# Design review of a minibinder against ribonuclease VapC

The target was bacterial ribonuclease VapC.

Target sequence: MFLLDTNIISAMAPSKRAARQALATWLDQASDHLFLSVVTASEIAAGIAKAEREGATTKAKSLRGWWQAVQHLYGERVLPFDLRAAHAAGLILDRARAHRPGFEDIAIAATAEVHGLTILTDNERHFAPLGVPMLNPLKNLPILSTQSS

Starting binder sequence: SKEKYEKAFAVVRKFLEDIMAQYGVDDPAVLEEYRKIVDLDEAFLSSKDPEKKGEEFLKKLERLFFRFFRKFFKFLAENF

A model of the two together, with the target as the first chain:
């Protein structure tokens, strides 16, 4: 079971890089194992607001529609930042204080921790100090089978 | 309920129709992925027990939605 960092969901875009194509195929196979954080929702909302402020109204409308579709498709797989996650975030902040992590990364890590999820990210340097399971799917694709055969 | 799954199809189809119209999409690969989504919606509405099978249909819709976008972004890159 995996929590997607915002950068990994962008792997849905066409790419000449073979690693991104393999990731896109893997995401199709893994779909019911994938979760999103409300931090990702916040980052998408900020991108929409930026597009509106810059006069890119067609882009903003497309991003809003896309995000509405994703919310309906994911449903409860868009995980809240609730009191359990907030408590875990405080503990992560303290144990990783020397690395001065950003709150967004702490909140994603806390959400992953309270739900027993592995973070999928290409920002290994951001998540490694937070002490939660993570992997970079552009380097290694997880095996989805829960069976040895 | 059945309404959750019907809404997911409605939201996805409306959005995909709007962006295809907005960008004047005539690419056969993109149109074929959209057609698969329409066919899936019709299969859902015709299913014998939509509430029990709704999550299966939603999973298929999710896969087709992201496949559509991979082909749509390729179309955009080739035409812009």
């Amino acid at each position: 079971m995996f929590l997607l960092d915002t950068n990994i969901i962008s792997a849905m875009a066409p790419s000449k890089r073979a690693a991104r194509q393999a990731l896109a195929t893997w995401l199709d196979q893994a779909s019911d194992h994938l979760f999103l954080s409300v931090v990702t929702a916040s980052e998408i909302a900020a991108g929409i607001a930026k597009a509106e402020r810059e006069g890119a109204t067609t882009k903003a409308k497309s991003l809003r529609g896309w995000w509405q579709a994703v919310q309906h498709l994911y449903g409860e797989r868009v995980l809240p930042f609730d009191l359990r996650a907030a408590h875990a975030a405080g503990l992560i902040l303290d144990r990783a204080r020397a690395h001065r992590p950003g709150f967004e990364d702490i909140a994603i890590a806390a959400t992953a921790e309270v739900h027993g999820l592995t973070i999928l990210t290409d920002n290994e340097r951001h998540f490694a100090p937070l002490g939660v399971p993570m992997l970079n799917p552009l380097k290694n694709l997880p095996i989805l089978s829960t069976q040895s055969s | 309920s059945k309404e959750k799954y019907e809404k997911a199809f409605a939201v996805v189809r409306k959005f995909l129709e709007d962006i295809m119209a907005q960008y004047g999409v005539d690419d056969p690969a993109v149109l074929e992925e959209y057609r698969k989504i329409v066919d899936l919606d019709e299969a859902f509405l015709s299913s014998k027990d939509p509430e029990k099978k709704g999550e299966e249909f939603l999973k298929k819709l999710e896969r087709l939605f992201f496949r559509f976008f991979r082909k749509f972004f390729k179309f955009l890159a080739e035409n812009f």

All structures and changes in binding described here were computational predictions, and none was measured in the laboratory.

## Helix 3 and the target surface around L73 and Y74

Step 1 applied K7→S/L61→Y/E62→L/F73→I to the starting binder, which served as the template, meaning the best design so far. Binder K7, on helix 1, had rested against target H72. On helix 3, binder L61 and E62 had both touched target L73, with E62 also forming a salt bridge to target R77, while binder F73 had covered target A13 and P14. The binder carrying these substitutions was predicted to underperform the template by a wide margin. It could not be placed reliably on the target, so the loss could not be traced to any particular contact or substitution.

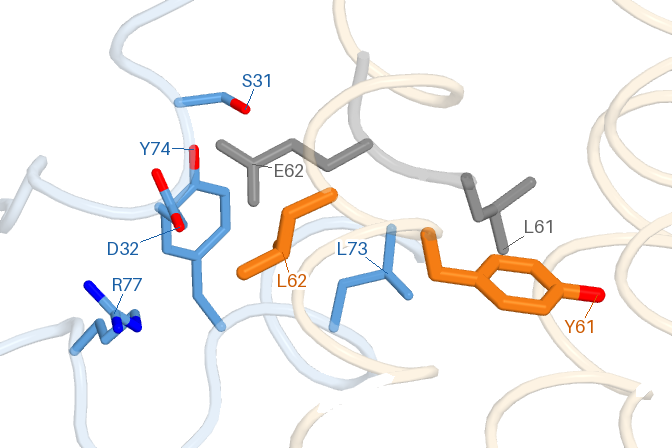
Binder substitutions E62→L/L61→Y near target D32, L73, Y74 and R77, with old side chains in gray, new ones in orange and target residues in blue. Throughout, dashed lines are the polar contacts of just the one model drawn; the discussion ignores those that don't recur across predictions.

Step 2 made the single substitution F66→M in helix 3, where the phenylalanine had lain against target M12 and Y74. Predicted binding deteriorated sharply, and no dependable bound arrangement emerged. Methionine is hydrophobic but slimmer and more flexible than phenylalanine, and it may have given too little support with the rest of the interface as it then stood.

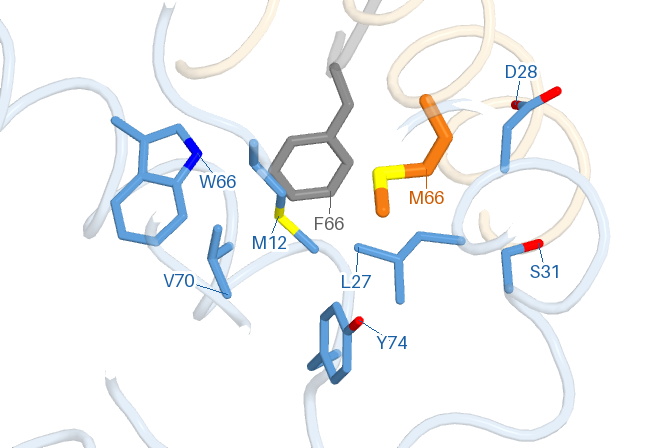
Binder F66→M among target M12, L27, D28 and Y74.

Step 3 introduced L58→Q, replacing a helix 3 leucine that had leaned on target L73. The variant was expected to bind less strongly than the template. Its position on the target was uncertain, but a polar amide was probably a poorer partner for the target's leucine than another hydrocarbon side chain had been.

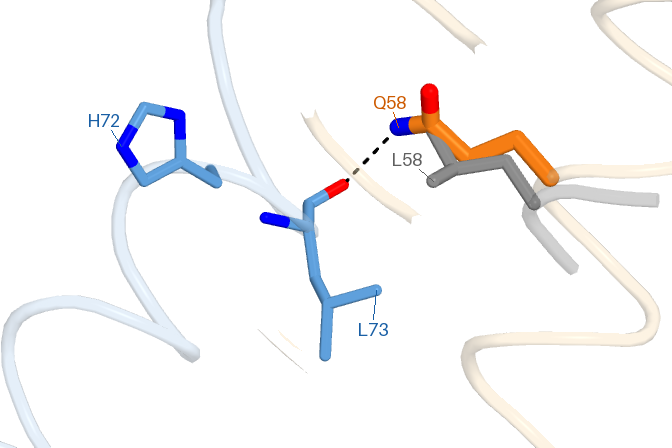
Binder L58→Q beside target H72 and L73.

## Target W66, D28 and the P14 loop

Step 4 combined F15→L/R67→Q/F73→V/K74→Y. Binder F15, on helix 1, had lain across target S62, G65 and W66, and binder F73 had met the target loop at A13 and P14. Binder R67 and K74 had only grazed target D28 and P14, respectively. This combination underperformed the template in predicted binding and yielded no trustworthy pose. Aromatic surface and positive charge were removed together, and either loss could have contributed.

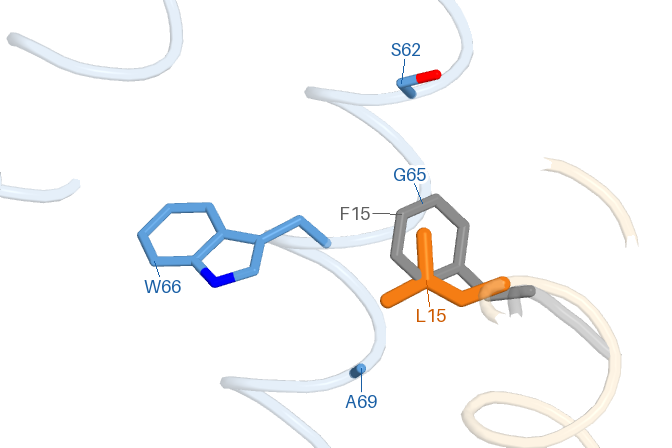
Binder F15→L opposite target S62, G65, W66 and A69.

Step 5 tested R70→W in helix 3, where the arginine had touched target A24 and formed a salt bridge with target D28. Modelled binding deteriorated, and the tryptophan's contacts could not be established. The likely cost was the charge pairing, which a bulky, neutral ring cannot supply.

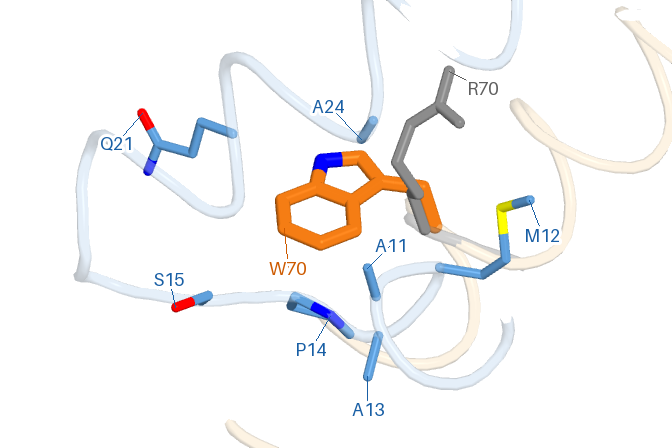
Binder R70→W, laid onto the earlier design's pose, near target M12, P14, Q21 and A24.

Step 6 examined F73→I alone, changing the binder ring that had covered target A13 and P14. The variant was predicted to bind far less strongly than the template, and its placement was unresolved. Aromatic rings often sit well against proline, and a branched aliphatic side chain may have been unable to reproduce that fit in this template. The substitution could therefore have been enough to account for step 1, although that did not clear its companions there.

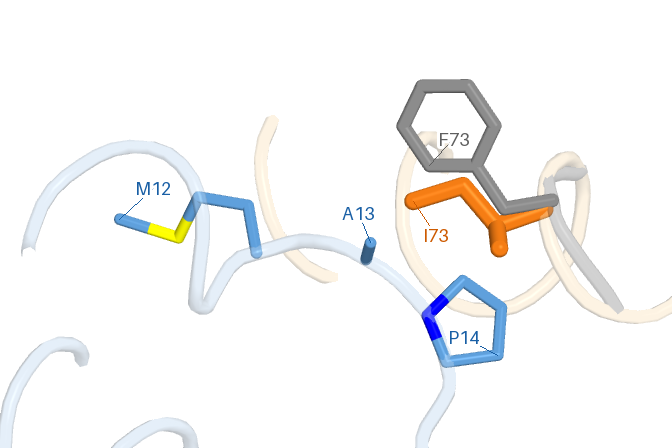
Binder F73→I, laid onto the earlier design's pose, beside target M12, A13 and P14.

Step 7 brought together A8→G/R63→K/F66→V/R70→W. Binder A8 had brushed target H72, and binder R63 had just reached target D28 and S31. Binder F66 had made fuller contact with target M12 and Y74, as had binder R70 with target A24 and D28. The resulting binder fell far short of the template in computed binding, with no reliable complex to inspect. R70→W had already been unfavorable alone. Glycine's tendency to loosen helices and valine's short reach may have added to the loss, but their effects were not separated.

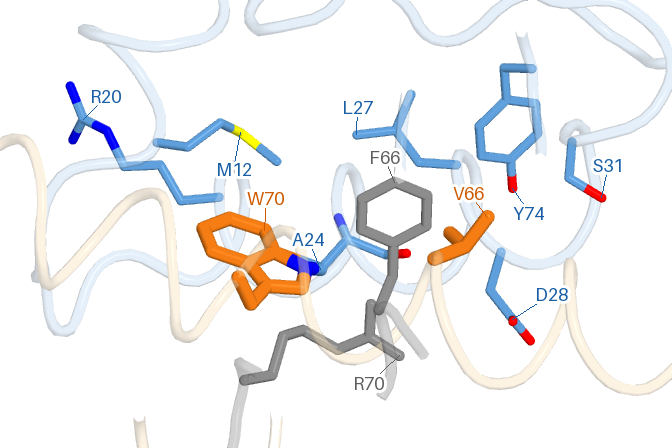
Binder R70→W/F66→V facing target M12, A24, D28 and Y74.

Step 8 reversed a helix 3 charge with R67→E, at a residue that had made only glancing contact with target D28. Predicted binding deteriorated greatly. No new contacts could be assigned, but repulsion between the glutamate and target D28 was a plausible cause. Charges act over a distance, so a residue can matter even when it hardly touches the target.

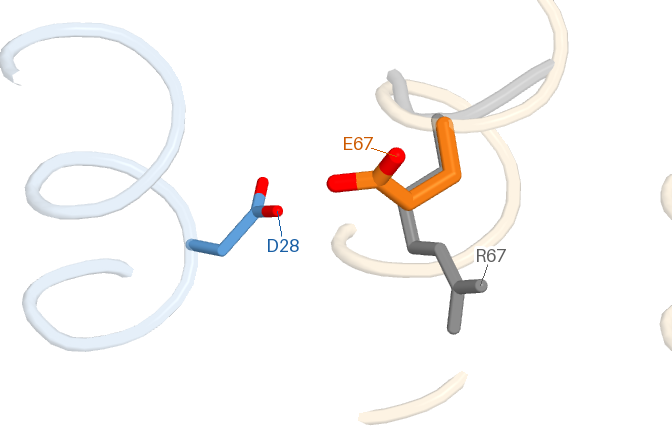
Binder R67→E, laid onto the earlier design's pose, near target D28.

Step 9 made F15→I in helix 1, where the ring had spanned target S62, G65 and W66. This variant was expected to bind much less strongly than the template and had no well-defined pose. A glycine leaves a shallow hollow on a helix surface, and a flat ring probably covered the one at target G65 better than isoleucine could.

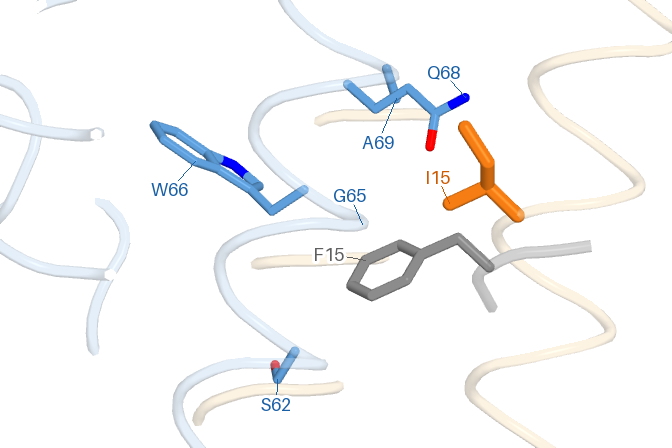
Binder F15→I opposite target S62, G65, W66, Q68 and A69.

Step 10 tried F15→M, replacing the same ring over target S62, G65 and W66. The binder carrying methionine was predicted to underperform the template severely, again without a dependable placement. Together with the isoleucine result, this suggested that hydrophobicity alone was insufficient here and that the ring's shape mattered. The starting binder remained the template.

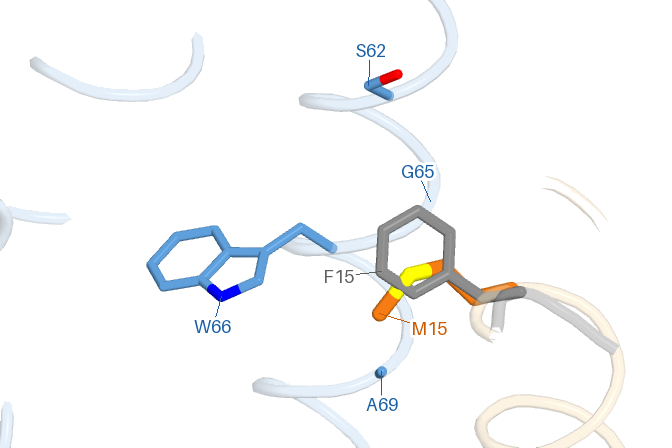
Binder F15→M opposite target S62, G65, W66 and A69.

## The edge at target R77 and the loop from A13 to A19

Step 11 introduced E62→R in helix 3. The glutamate had rested on target L73 and formed a salt bridge with target R77. Predicted binding improved greatly, and this variant became the template.

Binder R62 kept the contact with target L73 and added a hydrogen bond to its backbone, despite lying near the like charge of target R77. Elsewhere, binder F15 and I19 gained contact with target P14, and binder F66 with target L27. Binder F65 lost target W66, while binder F73 left target A13 and P14. Arginine can donate hydrogen bonds to a backbone carbonyl, which charged glutamate cannot. That bond and the accompanying rearrangement apparently outweighed the lost salt bridge.

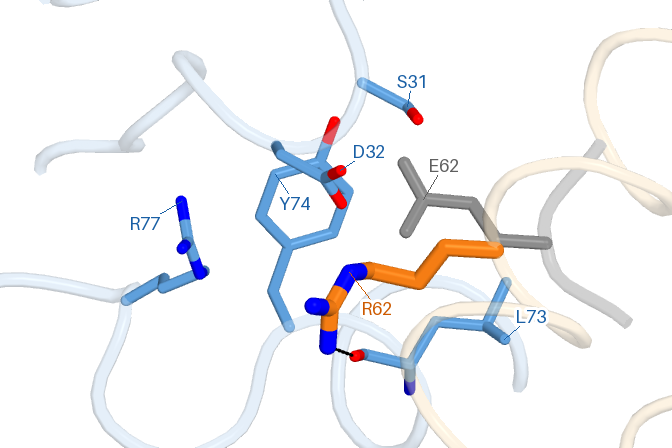
Binder E62→R among target S31, D32, L73, Y74 and R77.

Step 12 applied F15→L/R62→D/F65→Y/F73→Y to the new template. Binder F15 had touched target P14, G65 and W66, and binder R62 had bonded to the backbone of target L73. Binder F65 had lain against target A69 and L73, and binder F73 against target M12 and A19. The variant was computed to bind far less strongly than the template, and its bound geometry was uncertain. Aspartate could not have donated arginine's hydrogen bond, but the missing ring at binder position 15 or the added hydroxyls could also have been responsible.

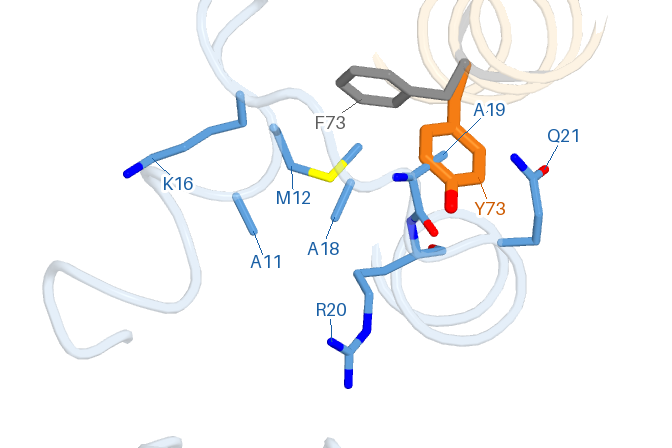
Binder F73→Y, laid onto the earlier design's pose, near target M12, K16, A19 and R20.

Step 13 combined A8→R/I19→R/F72→L/F73→Y. Binder A8 had sat against target H72 and binder I19 against target P14, which binder F72 had only skimmed. Binder F73 had touched target M12 and A19. This binder greatly underperformed the template in predicted binding.

Binder R8 still met target H72, but binder R19 only grazed target S62, and binder L72 had no consistent partner. Binder Y73 lay on target A13 and P14. Binder V11, F15 and F66 lost target A69, P14 and L27, respectively, while binder R62, F65 and F66 gained target Y74, W66 and V70. Exchanging a nonpolar partner of target P14 for a charged residue may have helped undo part of the arrangement from step 11, though no substitution was isolated.

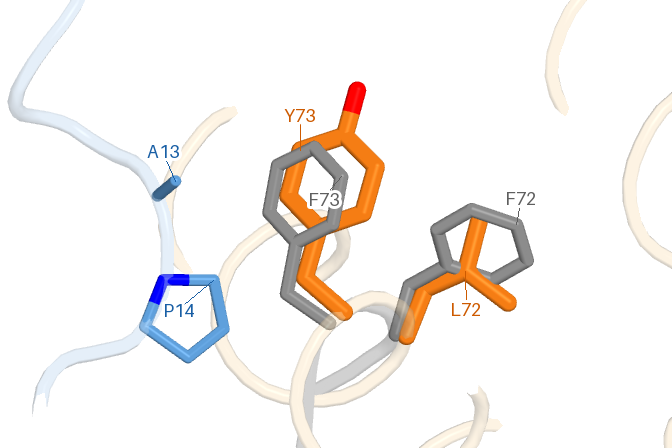
Binder F73→Y/F72→L beside target A13 and P14, with the old binder laid onto the new pose.

## Helix 3 opposite target M12, and its N-terminal end

Step 14 made F66→I. In the template, this binder ring had been surrounded by target M12, L27, D28, S31, L34 and Y74. Modelled binding improved, and the substitution joined E62→R in the template.

Binder I66 touched a smaller patch, comprising target L27, D28 and S31. However, binder R62 gained target Y74, binder F73 reached target R20, and binder F80 met target K16. With R62 present, a smaller side chain may have let helix 3 settle better along its length. The unfavorable methionine and valine variants had both been built without that arginine.

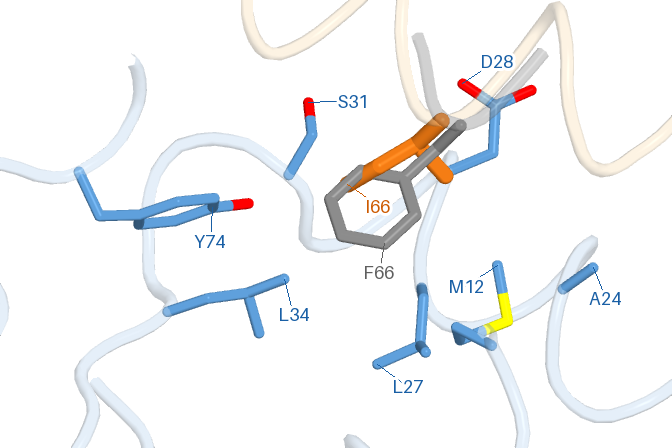
Binder F66→I among target M12, L27, D28, S31, L34 and Y74.

Step 15 introduced I66→M/F69→M/F73→S/L76→V along helix 3. Binder I66 had touched target L27, D28 and S31, and binder F69 had rested on target P14. Binder F73 had met target M12 and R20, while binder L76 had scarcely reached target S15. The variant was predicted to bind more strongly than the template and replaced it.

Binder M66 lay against target M12, D28 and Y74, and binder M69 against target M12 and P14. Binder S73 formed a hydrogen bond to the backbone of target A19, and binder V76 touched target K16. Binder R62 and R63 gained salt bridges to target D32 and D28, respectively, and binder F65 regained target W66. Meanwhile, binder I19 lost target P14, and binder Y23 and F80 lost target K16.

Smaller or more flexible side chains may together have fitted the loop more closely, but none could be credited individually. Methionine at binder position 66 and removal of the ring at position 73 had each fared poorly earlier, suggesting that the surrounding residues and the choice of replacement mattered.

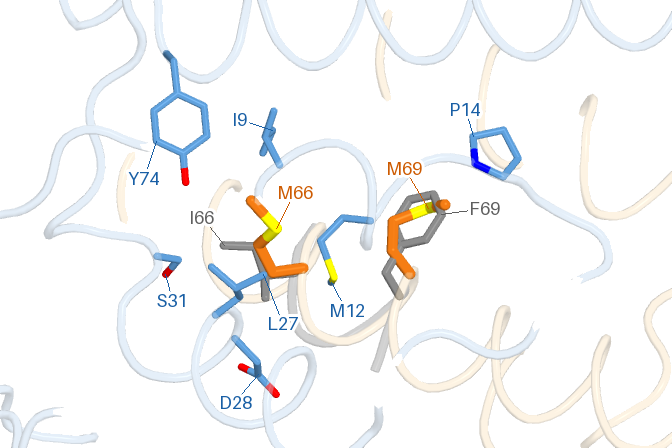
Binder I66→M/F69→M facing target M12, P14, D28 and Y74.

Step 16 made E51→D near the N-terminal end of helix 3, where the glutamate had no persistent contact with the target. The binder carrying it roughly matched the template in predicted binding, and the template was kept. The aspartate also lacked a steady partner, so shortening the side chain while preserving its charge probably changed little at the interface.

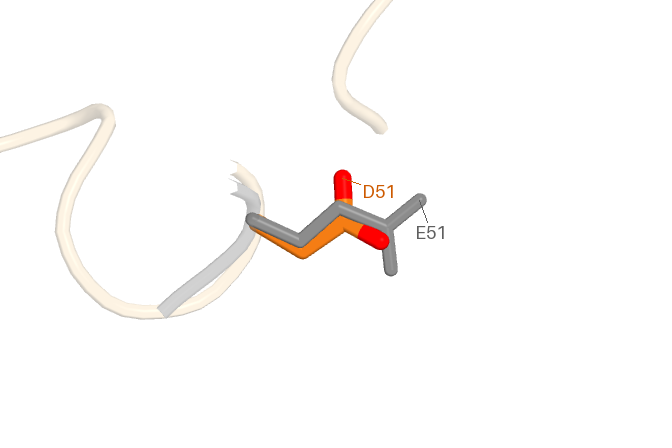
Binder E51→D, with no target residue close enough to be drawn.

## The interface as a whole

The best design was the step 15 variant, which differed from the start by E62→R/F66→M/F69→M/F73→S/L76→V. Its predicted binding was far better than the starting binder's, and its interface was modelled with confidence.

Final binder sequence: SKEKYEKAFAVVRKFLEDIMAQYGVDDPAVLEEYRKIVDLDEAFLSSKDPEKKGEEFLKKLRRLFMRFMRKFSKFVAENF

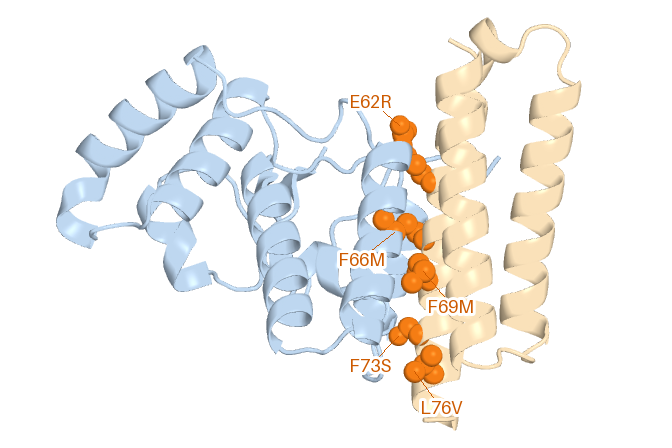
The whole final complex, with the target in pale blue, the binder in pale orange and side chains that differ from the start as orange spheres.

The predictions favored a nonpolar binder face over target A69 and L73, supplied by binder V11, V12, L58, L61 and F65. Of these, only L58 was tested alone, and it preferred leucine to glutamine. Over target G65 and W66, binder position 15 favored phenylalanine, with every variant that replaced it ranking lower.

Beside that face, the predictions favored positive charge. Binder K59 and R62 paired with target D32, and binder R63, R67 and R70 with target D28. Arginine at binder position 62, which also reached the backbone of target L73, gave the clearest gain from a single substitution. Toward target M12 and its adjoining loop, the preferred binder combination was methionine at 66 and 69, a small hydrogen-bonding serine at 73 and valine at 76, supported only as a set.

The predictions argued against an acidic residue at binder position 67, tryptophan in place of the arginine at 70, a polar amide at 58 and an aliphatic side chain at 15. They also cautioned against carrying a choice at binder position 66 or 73 into another template without the neighbors that accompanied it.